# A two-helix minibinder against a DegT/DnrJ/EryC1/StrS family aminotransferase

The binder covered a largely hydrophobic surface of this aminotransferase from Actinomycetota, formed by a helical stretch near the N-terminus together with loops and a helix from later in the chain. Histidine and aspartate side chains lay among its many leucines. All structures and binding outcomes described here were computed by a predictive model, not measured.

Target sequence: MDSAPTGEAPRVALVDLARSLAPLLPDIHARLDHLAADGAFTLGSELEAFERDFAAFCGVEHCVGVSNGTDALRLALLAMDVGAGDEVVTAANTFIGTVEAIAMTGARPVLVDIDPATGAMDPRLVAAAVGPVTRVVIPVHLYGRPAPVAEIAAACGGRPIVVLEDAAQAHGAMLAGRRIGSLGKAAAFSFYPTKNLGALGDGGAVVTDDAALAEAVRALRHHQGSSGDRRAPTRVACTARLDTLQAGILRLKLPHLERWNEQRRAAAARYRVALDGLALELPPHDPRDGRHVYHLFVVAVERRDELAAALDRDGVATGIHYPRPVHREPGWEWLGYREGDFPAAESAAARVLSLPLFPGITDAEVNRVAGALRRHLERADPA

Starting binder, 64 residues: SQEELWDKASDLVDEIAELADKLEEVDDGDDDDSEERREKLKKELKKAIKELKEFLEEIVEESQ

Folding the sequences together gives this model.
């Protein structure tokens, strides 16, 4: 086995946030200098301005900035009066924060297997998962690919079930001529730094056309995490509001999001050409009338862990999103699911591998990743 | 590592937010204790902002 690469080639990182940050650094410094001179954040003005800008970007009337993506989901559910005795349906393959948000309301997560062709919750399986106490269904736009929201909603039948989009990975994605965030009753976003629109730390938002829902979320974000327990620390531990410094950073970044997404899509297209014919599965293409924004570029491959280790030795970083489906995560056994209950999610967890993709990745870097994959994978059989 | 650098940036942003909140809470009184606390917080805030600026420059320089 060859040792680490020689000959001066640096590693290809899974994500390189500095490439999108560098051209903005002067504007960020100017904002920080303004803060230092004035000695205060303008509490509502930067946050309110970001909220207006992001609502407009999503094509909805309201945005409420919150502390992170999990809080965005949790507060939206609480604002919908979701709690103990209720069920909330979501995908068996998602970031664990989706089900954590449900459980924090006191509601029960109910899982639906994914469609292997899309990686999203399978609409054909939704009817069996919904029932008389189902209040909400949460489609997840996983990896930045729009989920089939209309089909999922239709599969809920005539029941009074609300759609809450988990859009944490899908800033700027499109489906049926509309931005992700405008398809359900509400949507939750994360602004964690590695997201397509990322702050310099935690951040999130709830977006909606429903003014009453927006006001309820706004009230809840000021009601510290001490709701129901007067003994909890109220101010520092409980604030669920998006920080005004983070809102200001996000305002600087938002005008660049579409260009950054175009760069991600261009890199994805280059990968599809460079990896054609290898013994791996490429990520699904755009949905019909939709636009994938490639928060992650995820392939599926046999012997995934061995390949990841070989790529690491070649100087190529990768990621696994995610190594276990929700029902196999430690601490979630109480849901009562067993191995084999979600075969598509279980198969994905064994096979998925995220390749380096970020705004500003070069053709040379993509070619290095593809070359490493060619050294370790055979040609696929012709279809 | 990039993740460690970005975790540190996040911590600095949180510290700045906390200091700004504390500065807004300080009583506007003219007594010596209020003035001393206000000046201490301003100094800490300015120092944290300088650290964040330098750290972001380091992240960008390291990536190049």
């Amino acid at each position: 086995m060859d040792s680490a690469p020689t000959g001066e080639a640096p590693r290809v990182a899974l994500v390189d946030l500095a490439r999108s940050l560098a051209p903005l650094l002067p504007d960020i410094h100017a904002r920080l200098d303004h803060l230092a001179a004035d000695g205060a954040f303008t509490l509502g003005s930067e946050l309110e301005a970001f909220e207006r800008d992001f609502a407009a970007f999503c094509g909805v009337e309201h945005c409420v900035g919150v502390s992170n993506g999990t809080d965005a989901l949790r507060l939206a559910l609480l604002a919908m009066d979701v709690g103990a005795g209720d069920e909330v349906v979501t995908a068996a393959n998602t970031f664990i924060g989706t089900v954590e948000a449900i459980a924090m309301t006191g509601a029960r997560p109910v899982l639906v297997d994914i469609d292997p062709a899309t990686g999203a919750m399978d609409p054909r399986l939704v009817a069996a998962a919904v029932g008389p106490v189902t209040r909400v269904v949460i489609p997840v736009h996983l990896y930045g690919r729009p989920a089939p929201v209309a089909e999922i909603a239709a599969a809920c039948g005539g029941r009074p079930i609300v759609v809450l989009e988990d859009a944490a990975q899908a800033h700027g994605a499109m489906l049926a001529g509309r931005r992700i965030g405008s398809l359900g009753k509400a949507a939750a976003f994360s602004f964690y730094p590695t997201k397509n629109l990322g702050a310099l730390g935690d951040g999130g938002a709830v977006v909606t056309d429903d003014a009453a829902l927006a006001e309820a979320v706004r009230a809840l974000r000021h009601h510290q995490g001490s709701s129901g327990d007067r003994r909890a620390p109220t101010r520092v531990a409980c604030t669920a509001r998006l920080d005004t410094l983070q809102a200001g950073i996000l305002r600087l970044k938002l005008p660049h999001l579409e260009r950054w997404n175009e760069q991600r899509r261009a890199a994805a297209a280059r990968y599809r050409v460079a990896l054609d014919g290898l013994a791996l599965e490429l990520p699904p293409h755009d949905p019909r009338d939709g636009r994938h924004v490639y928060h992650l570029f995820v392939v599926a491959v046999e012997r995934r862990d061995e390949l990841a280790a070989a790529l690491d030795r070649d100087g190529v970083a990768t990621g696994i999103h995610y190594p276990r489906p929700v029902h196999r995560e430690p601490g979630w056994e109480w849901l009562g699911y067993r191995e084999g209950d979600f075969p598509a999610a279980e198969s994905a967890a064994a096979r998925v591998l995220s390749l380096p993709l970020f705004p500003g990745i070069t053709d040379a870097e993509v070619n290095r990743v593809a070359g490493a994959l060619r050294r370790h994978l055979e040609r696929a059989d012709p279809a | 590592s990039q993740e460690e650098l970005w975790d540190k940036a996040s911590d600095l942003v949180d510290e700045i937010a906390e200091l700004a909140d504390k500065l807004e809470e300080v009583d506007d009184g003219d007594d010596d204790d209020s003035e001393e606390r206000r000046e201490k917080l301003k100094k800490e805030l300015k120092k944290a902002i300088k650290e964040l600026k330098e750290f972001l420059e380091e992240i960008v320089e390291e990536s190049q």

Each variant was built on the current lead, the best design so far, and compared with it. Substitutions always refer to the binder. Because they came in groups, no outcome could be assigned to one alone.

## The surfaces around target T244, L245 and H29

When the binder was given L19I and A20Q, it was predicted to bind the target better. Position 19, in the first helix, made no steady contact with either side chain. Its neighbour A20 had rested against target F41, whereas the longer, polar Q20 hydrogen-bonded to target T244. Binder Q2 also gained contacts with target V15 and L17. This variant became the current lead.

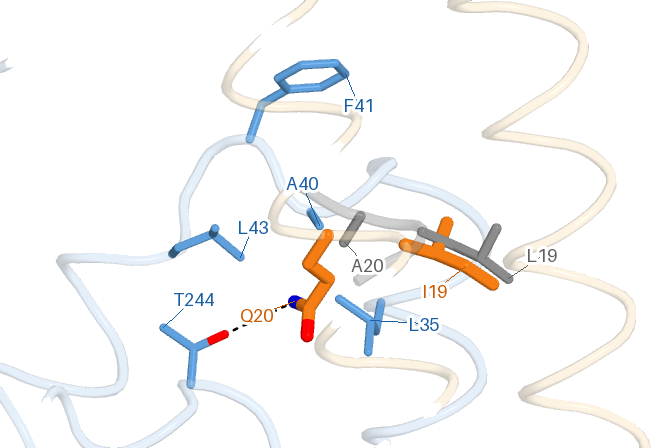
A20Q and L19I near target L35, F41 and T244, with old side chains gray, new ones orange and target residues blue. Dashes in these pictures mark polar contacts in a single prediction; the text counts only contacts that most of the models share.

Given V13E and K53N, the model expected diminished binding. V13 had packed against target L200, L245 and Q246. E13 hydrogen-bonded to Q246 but left L200 and brought a negative charge close to target D243, a plausible penalty. In the second helix, N53 exchanged the lysine's salt bridge with target D33 for hydrogen bonds to H29 and D33.

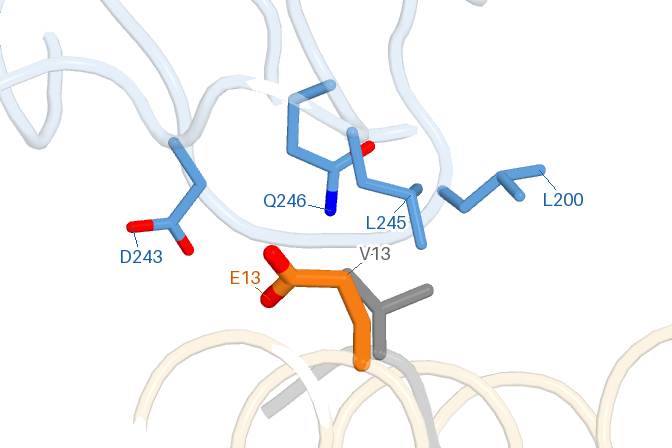
V13E with target L200, D243, L245 and Q246.

The sequence containing V13A, I49V and K53Q was predicted to bind more tightly. A13 only grazed the valine's former partners, and V49 kept target L32 and A36 while releasing L35. Q53 replaced the salt bridge with hydrogen bonds to target D33 and the backbone of H29. Binder A17, L45 and E57 gained packing contacts, suggesting that smaller side chains let the helices settle closer. All three substitutions were carried into the new lead.

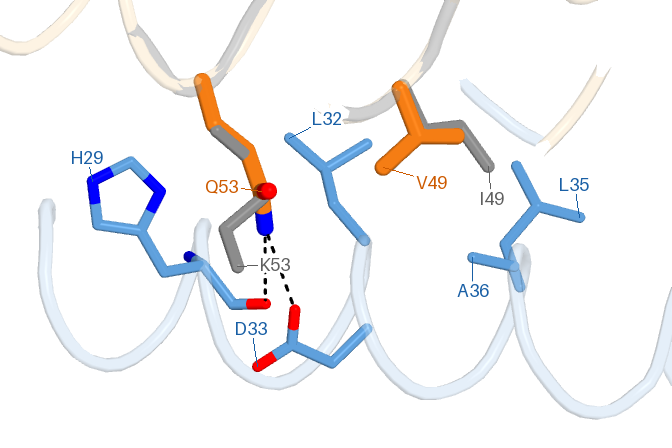
K53Q and I49V with target H29, L32, D33, L35 and A36.

Following Q53N and V60S, the binder was predicted to bind far less tightly. The shorter N53 still hydrogen-bonded to target H29 and D33 but lost the bond to the H29 backbone. V60, late in the second helix, had packed against target L21, A22 and L25. Serine lost L21 and probably suited this nonpolar patch poorly. Binder Q20 also lost its bond to T244.

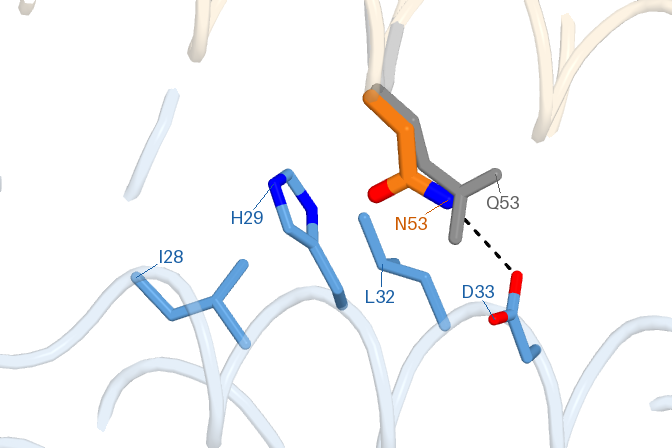
Q53N with target I28, H29, L32 and D33.

With A13I and I59M, the binder was predicted to bind worse. I13 restored packing against target L200, L245 and Q246, while position 59 merely shifted a glancing contact from target A18 to L21. However, binder S10 lost its backbone hydrogen bond to target L200, and W6 and A17 lost packing. Bulk at position 13 may have held the first helix away.

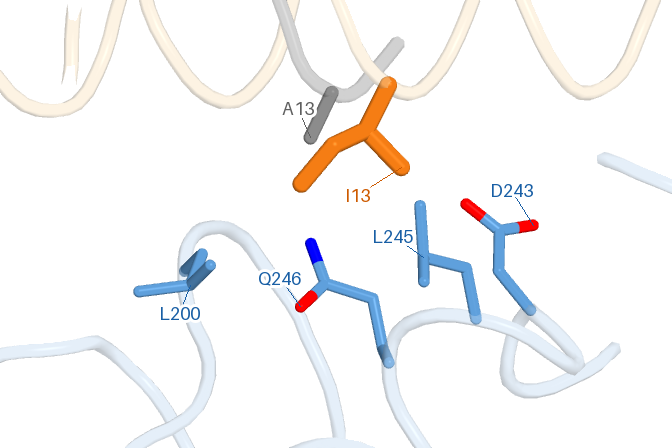
A13I with target L200, D243, L245 and Q246.

## Target L32, L35 and L200

Given S10Y, Q20M and V60Y, the model expected weaker binding. Y10 packed against target P193, L200 and G201 but lacked the serine's backbone bond. M20 kept target L35 and added A40 and L43, touching T244 without a hydrogen bond. Y60 lost target L21, as serine had. The larger side chains may have fitted poorly despite their new contacts.

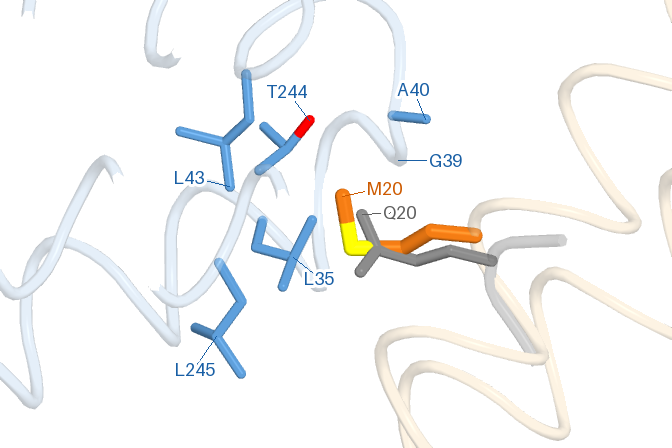
Q20M with target L35, A40, L43 and T244.

The sequence containing A17D, L52I and I59R was predicted to bind more loosely. A17 had lain against target D243, so aspartate there placed like charges together, the most evident liability. I52 retained the leucine's contact with target L32, and R59, like the isoleucine, scarcely reached target A18.

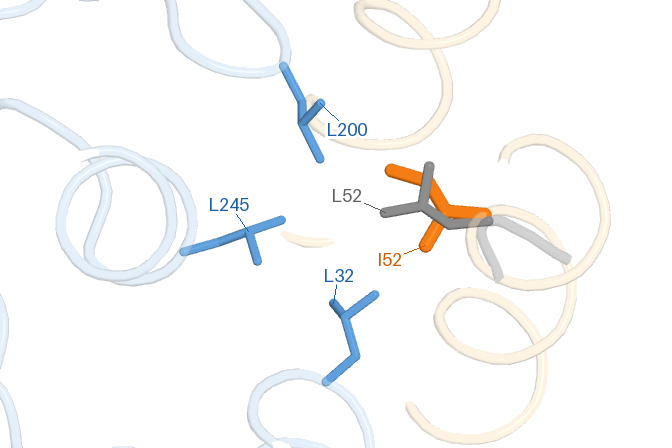
L52I with target L32, L200 and L245.

## The ends and flanks of the helices

Following Q2E, D14E and Q64M, the binder was predicted to bind about as tightly as the current lead, which was retained. E2 kept target V15 and hydrogen-bonded to the L17 backbone but approached the acidic D16. Position 14 traded one acidic target neighbour, D243, for another, D202. The terminal residue only brushed target A22 in either form.

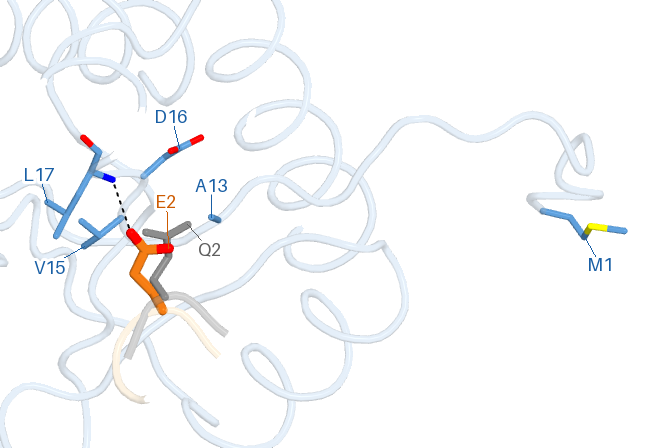
Q2E with target V15, D16 and L17.

When the binder was given Q53H, E62I and S63P, it was predicted to bind much worse. Like asparagine, H53 hydrogen-bonded to target H29 and D33 without the bond to the H29 backbone. Position 62 remained out of contact. P63 lost the serine's faint contacts with target D16 and A18, and proline may have disturbed the end of the helix. The bond from binder Q20 to T244 disappeared.

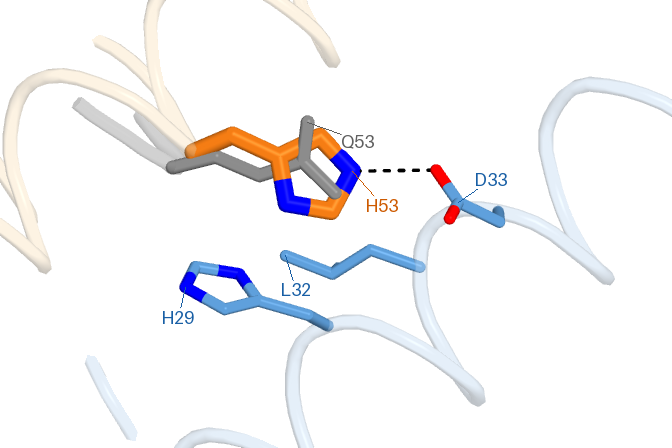
Q53H with target H29, L32 and D33.

Given L45R, E57L and S63E, the model expected greatly diminished binding. L45 had packed against target A36, whereas arginine moved to L35 and hydrogen-bonded to its backbone. L57 kept target L25 but lost both packing and hydrogen bonding with H29. E63 packed against target A18, at the likely cost of repulsion from D16. Binder Q20 again lost its bond to T244.

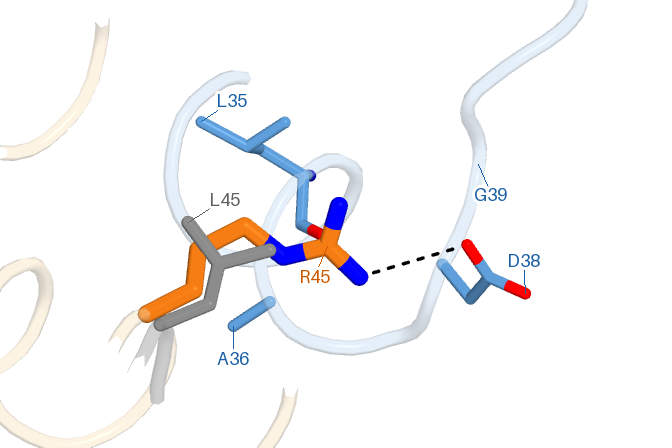
L45R with target L35, A36, D38 and G39.

## The face of the first helix

The sequence containing L5Y, D7I and Q20L was predicted to bind with roughly unchanged tightness, and was not carried forward. Y5 lost the contact with target M1, and I7 lost a marginal one with Y192. L20 packed against target L35 and L43 without bonding to T244. That hydrogen bond therefore appeared dispensable, at least when nonpolar packing replaced it.

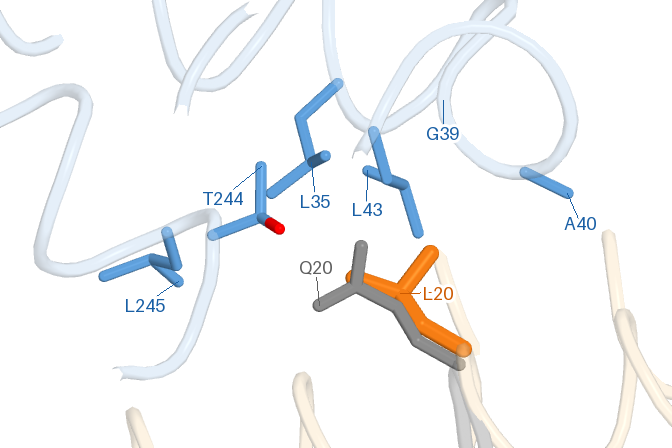
Q20L with target L35, L43 and T244.

Following W6Q and A9I, the binder was expected to bind about as tightly as before, leaving the lead unchanged. The tryptophan had spanned target L17, L21, P193 and L200, of which glutamine kept only L17 and P193. I9 packed against L200, which alanine had hardly reached, and may have compensated.

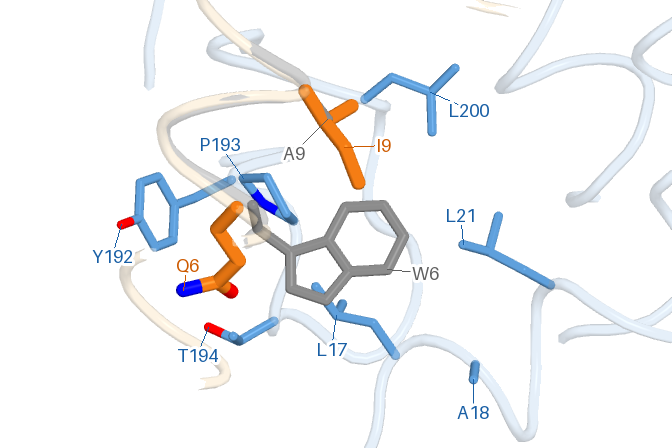
W6Q and A9I with target L17, L21, P193 and L200.

With A13L, E24D and L56Q, the binder was predicted to bind far worse. L13 packed only against target L200 and, as with isoleucine, the S10 backbone bond and the A17 contact were lost. The shorter D24 largely withdrew from target L43. In the second helix, L56 had bridged target L25 and L200. Glutamine gave up L200 and hydrogen-bonded to H29, probably a poor exchange in so hydrophobic a site.

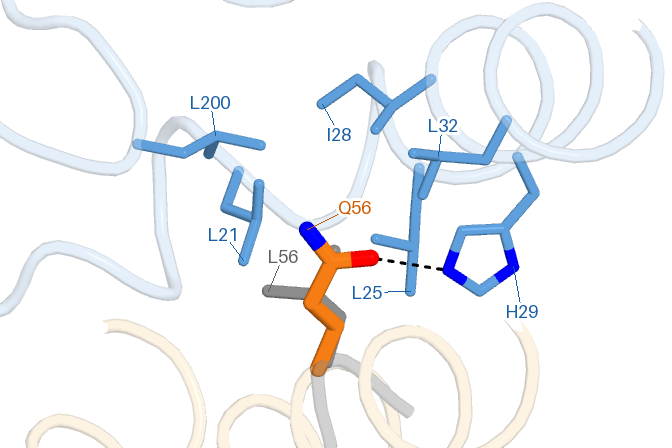
L56Q with target L25, H29 and L200.

## The second helix and the connecting loop

Given E57D and E62N, the model expected essentially unaltered binding, and the lead stood. D57 lost the glutamate's packing against target L25 and H29 but kept a hydrogen bond to H29. Set beside E57L, this suggested that the polar contact mattered more than the packing. Position 62 again made no steady contact.

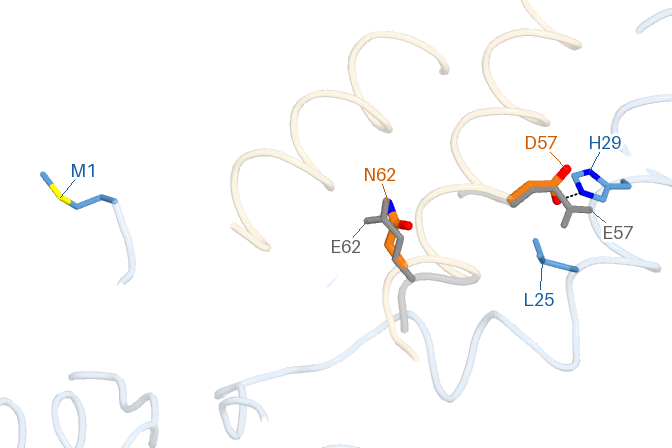
E57D and E62N with target M1, L25 and H29.

The sequence containing D28N and K40E was predicted to bind about as tightly as the current lead, and was not adopted. Neither position 28, in the loop, nor position 40, in the second helix, contacted the target steadily before or after, consistent with their tolerance of altered charge.

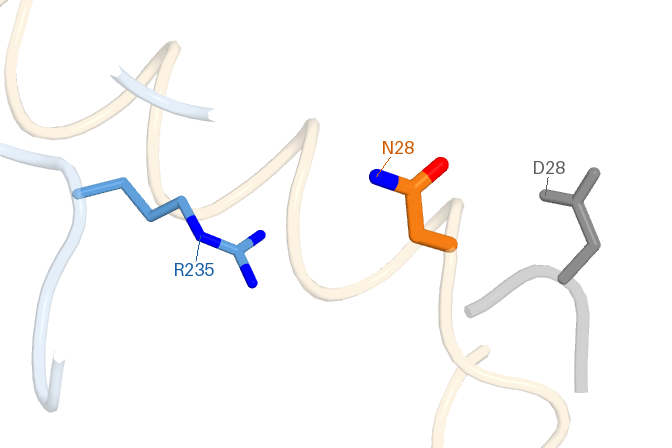
D28N with target R235, the old binder laid onto the new pose.

Following K46E, L52D and V60I, the binder was predicted to bind much less tightly. E46 nearly lost the lysine's contact with target A36. D52 withdrew from target L32, and a carboxylate in place of this hydrophobic contact was probably costly. I60 kept target L21 and A22 but exchanged L25 for A18. Binder Q20 lost its bond to T244, and E57 its packing against L25.

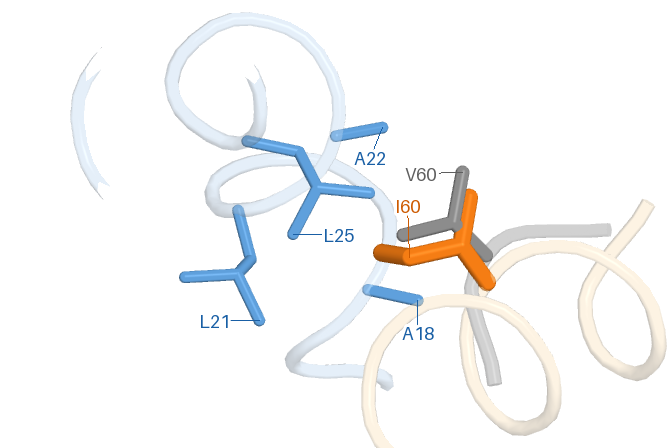
V60I with target A18, L21, A22 and L25.

## What the target wants from a binder

The best design overall carried V13A, L19I, A20Q, I49V and K53Q. It was predicted to bind better than the starting binder, with a confidently modelled interface.

Final binder: SQEELWDKASDLADEIAEIQDKLEEVDDGDDDDSEERREKLKKELKKAVKELQEFLEEIVEESQ

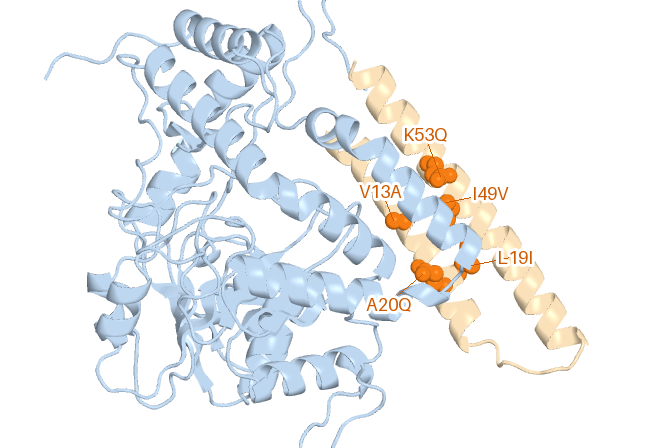
The whole final complex, with the target pale blue, the binder pale orange and side chains that differ from the start as orange spheres.

The predictions favored a nonpolar stripe on the binder's second helix: V49 and L52 against target L32, L56 between L25 and L200, and V60 on L21, A22 and L25. Beside it, they favored glutamine at 53, reaching target D33 and the H29 backbone, and a hydrogen-bonding partner for H29 at 57. On the first helix they favored small residues at 10, 13 and 17, preserving the backbone bond to target L200. Glutamine or leucine served at 20, and a hydrophobic side chain at 6 or 9 covered L200.

With the caveat that every substitution had companions, the predictions disfavored large residues at 13, polar ones at 52 or 56, asparagine or histidine at 53, and each replacement tried for V60. New acidic residues at 13, 17 and 63, close to target D243 or D16, likewise appeared only in variants predicted to bind more weakly.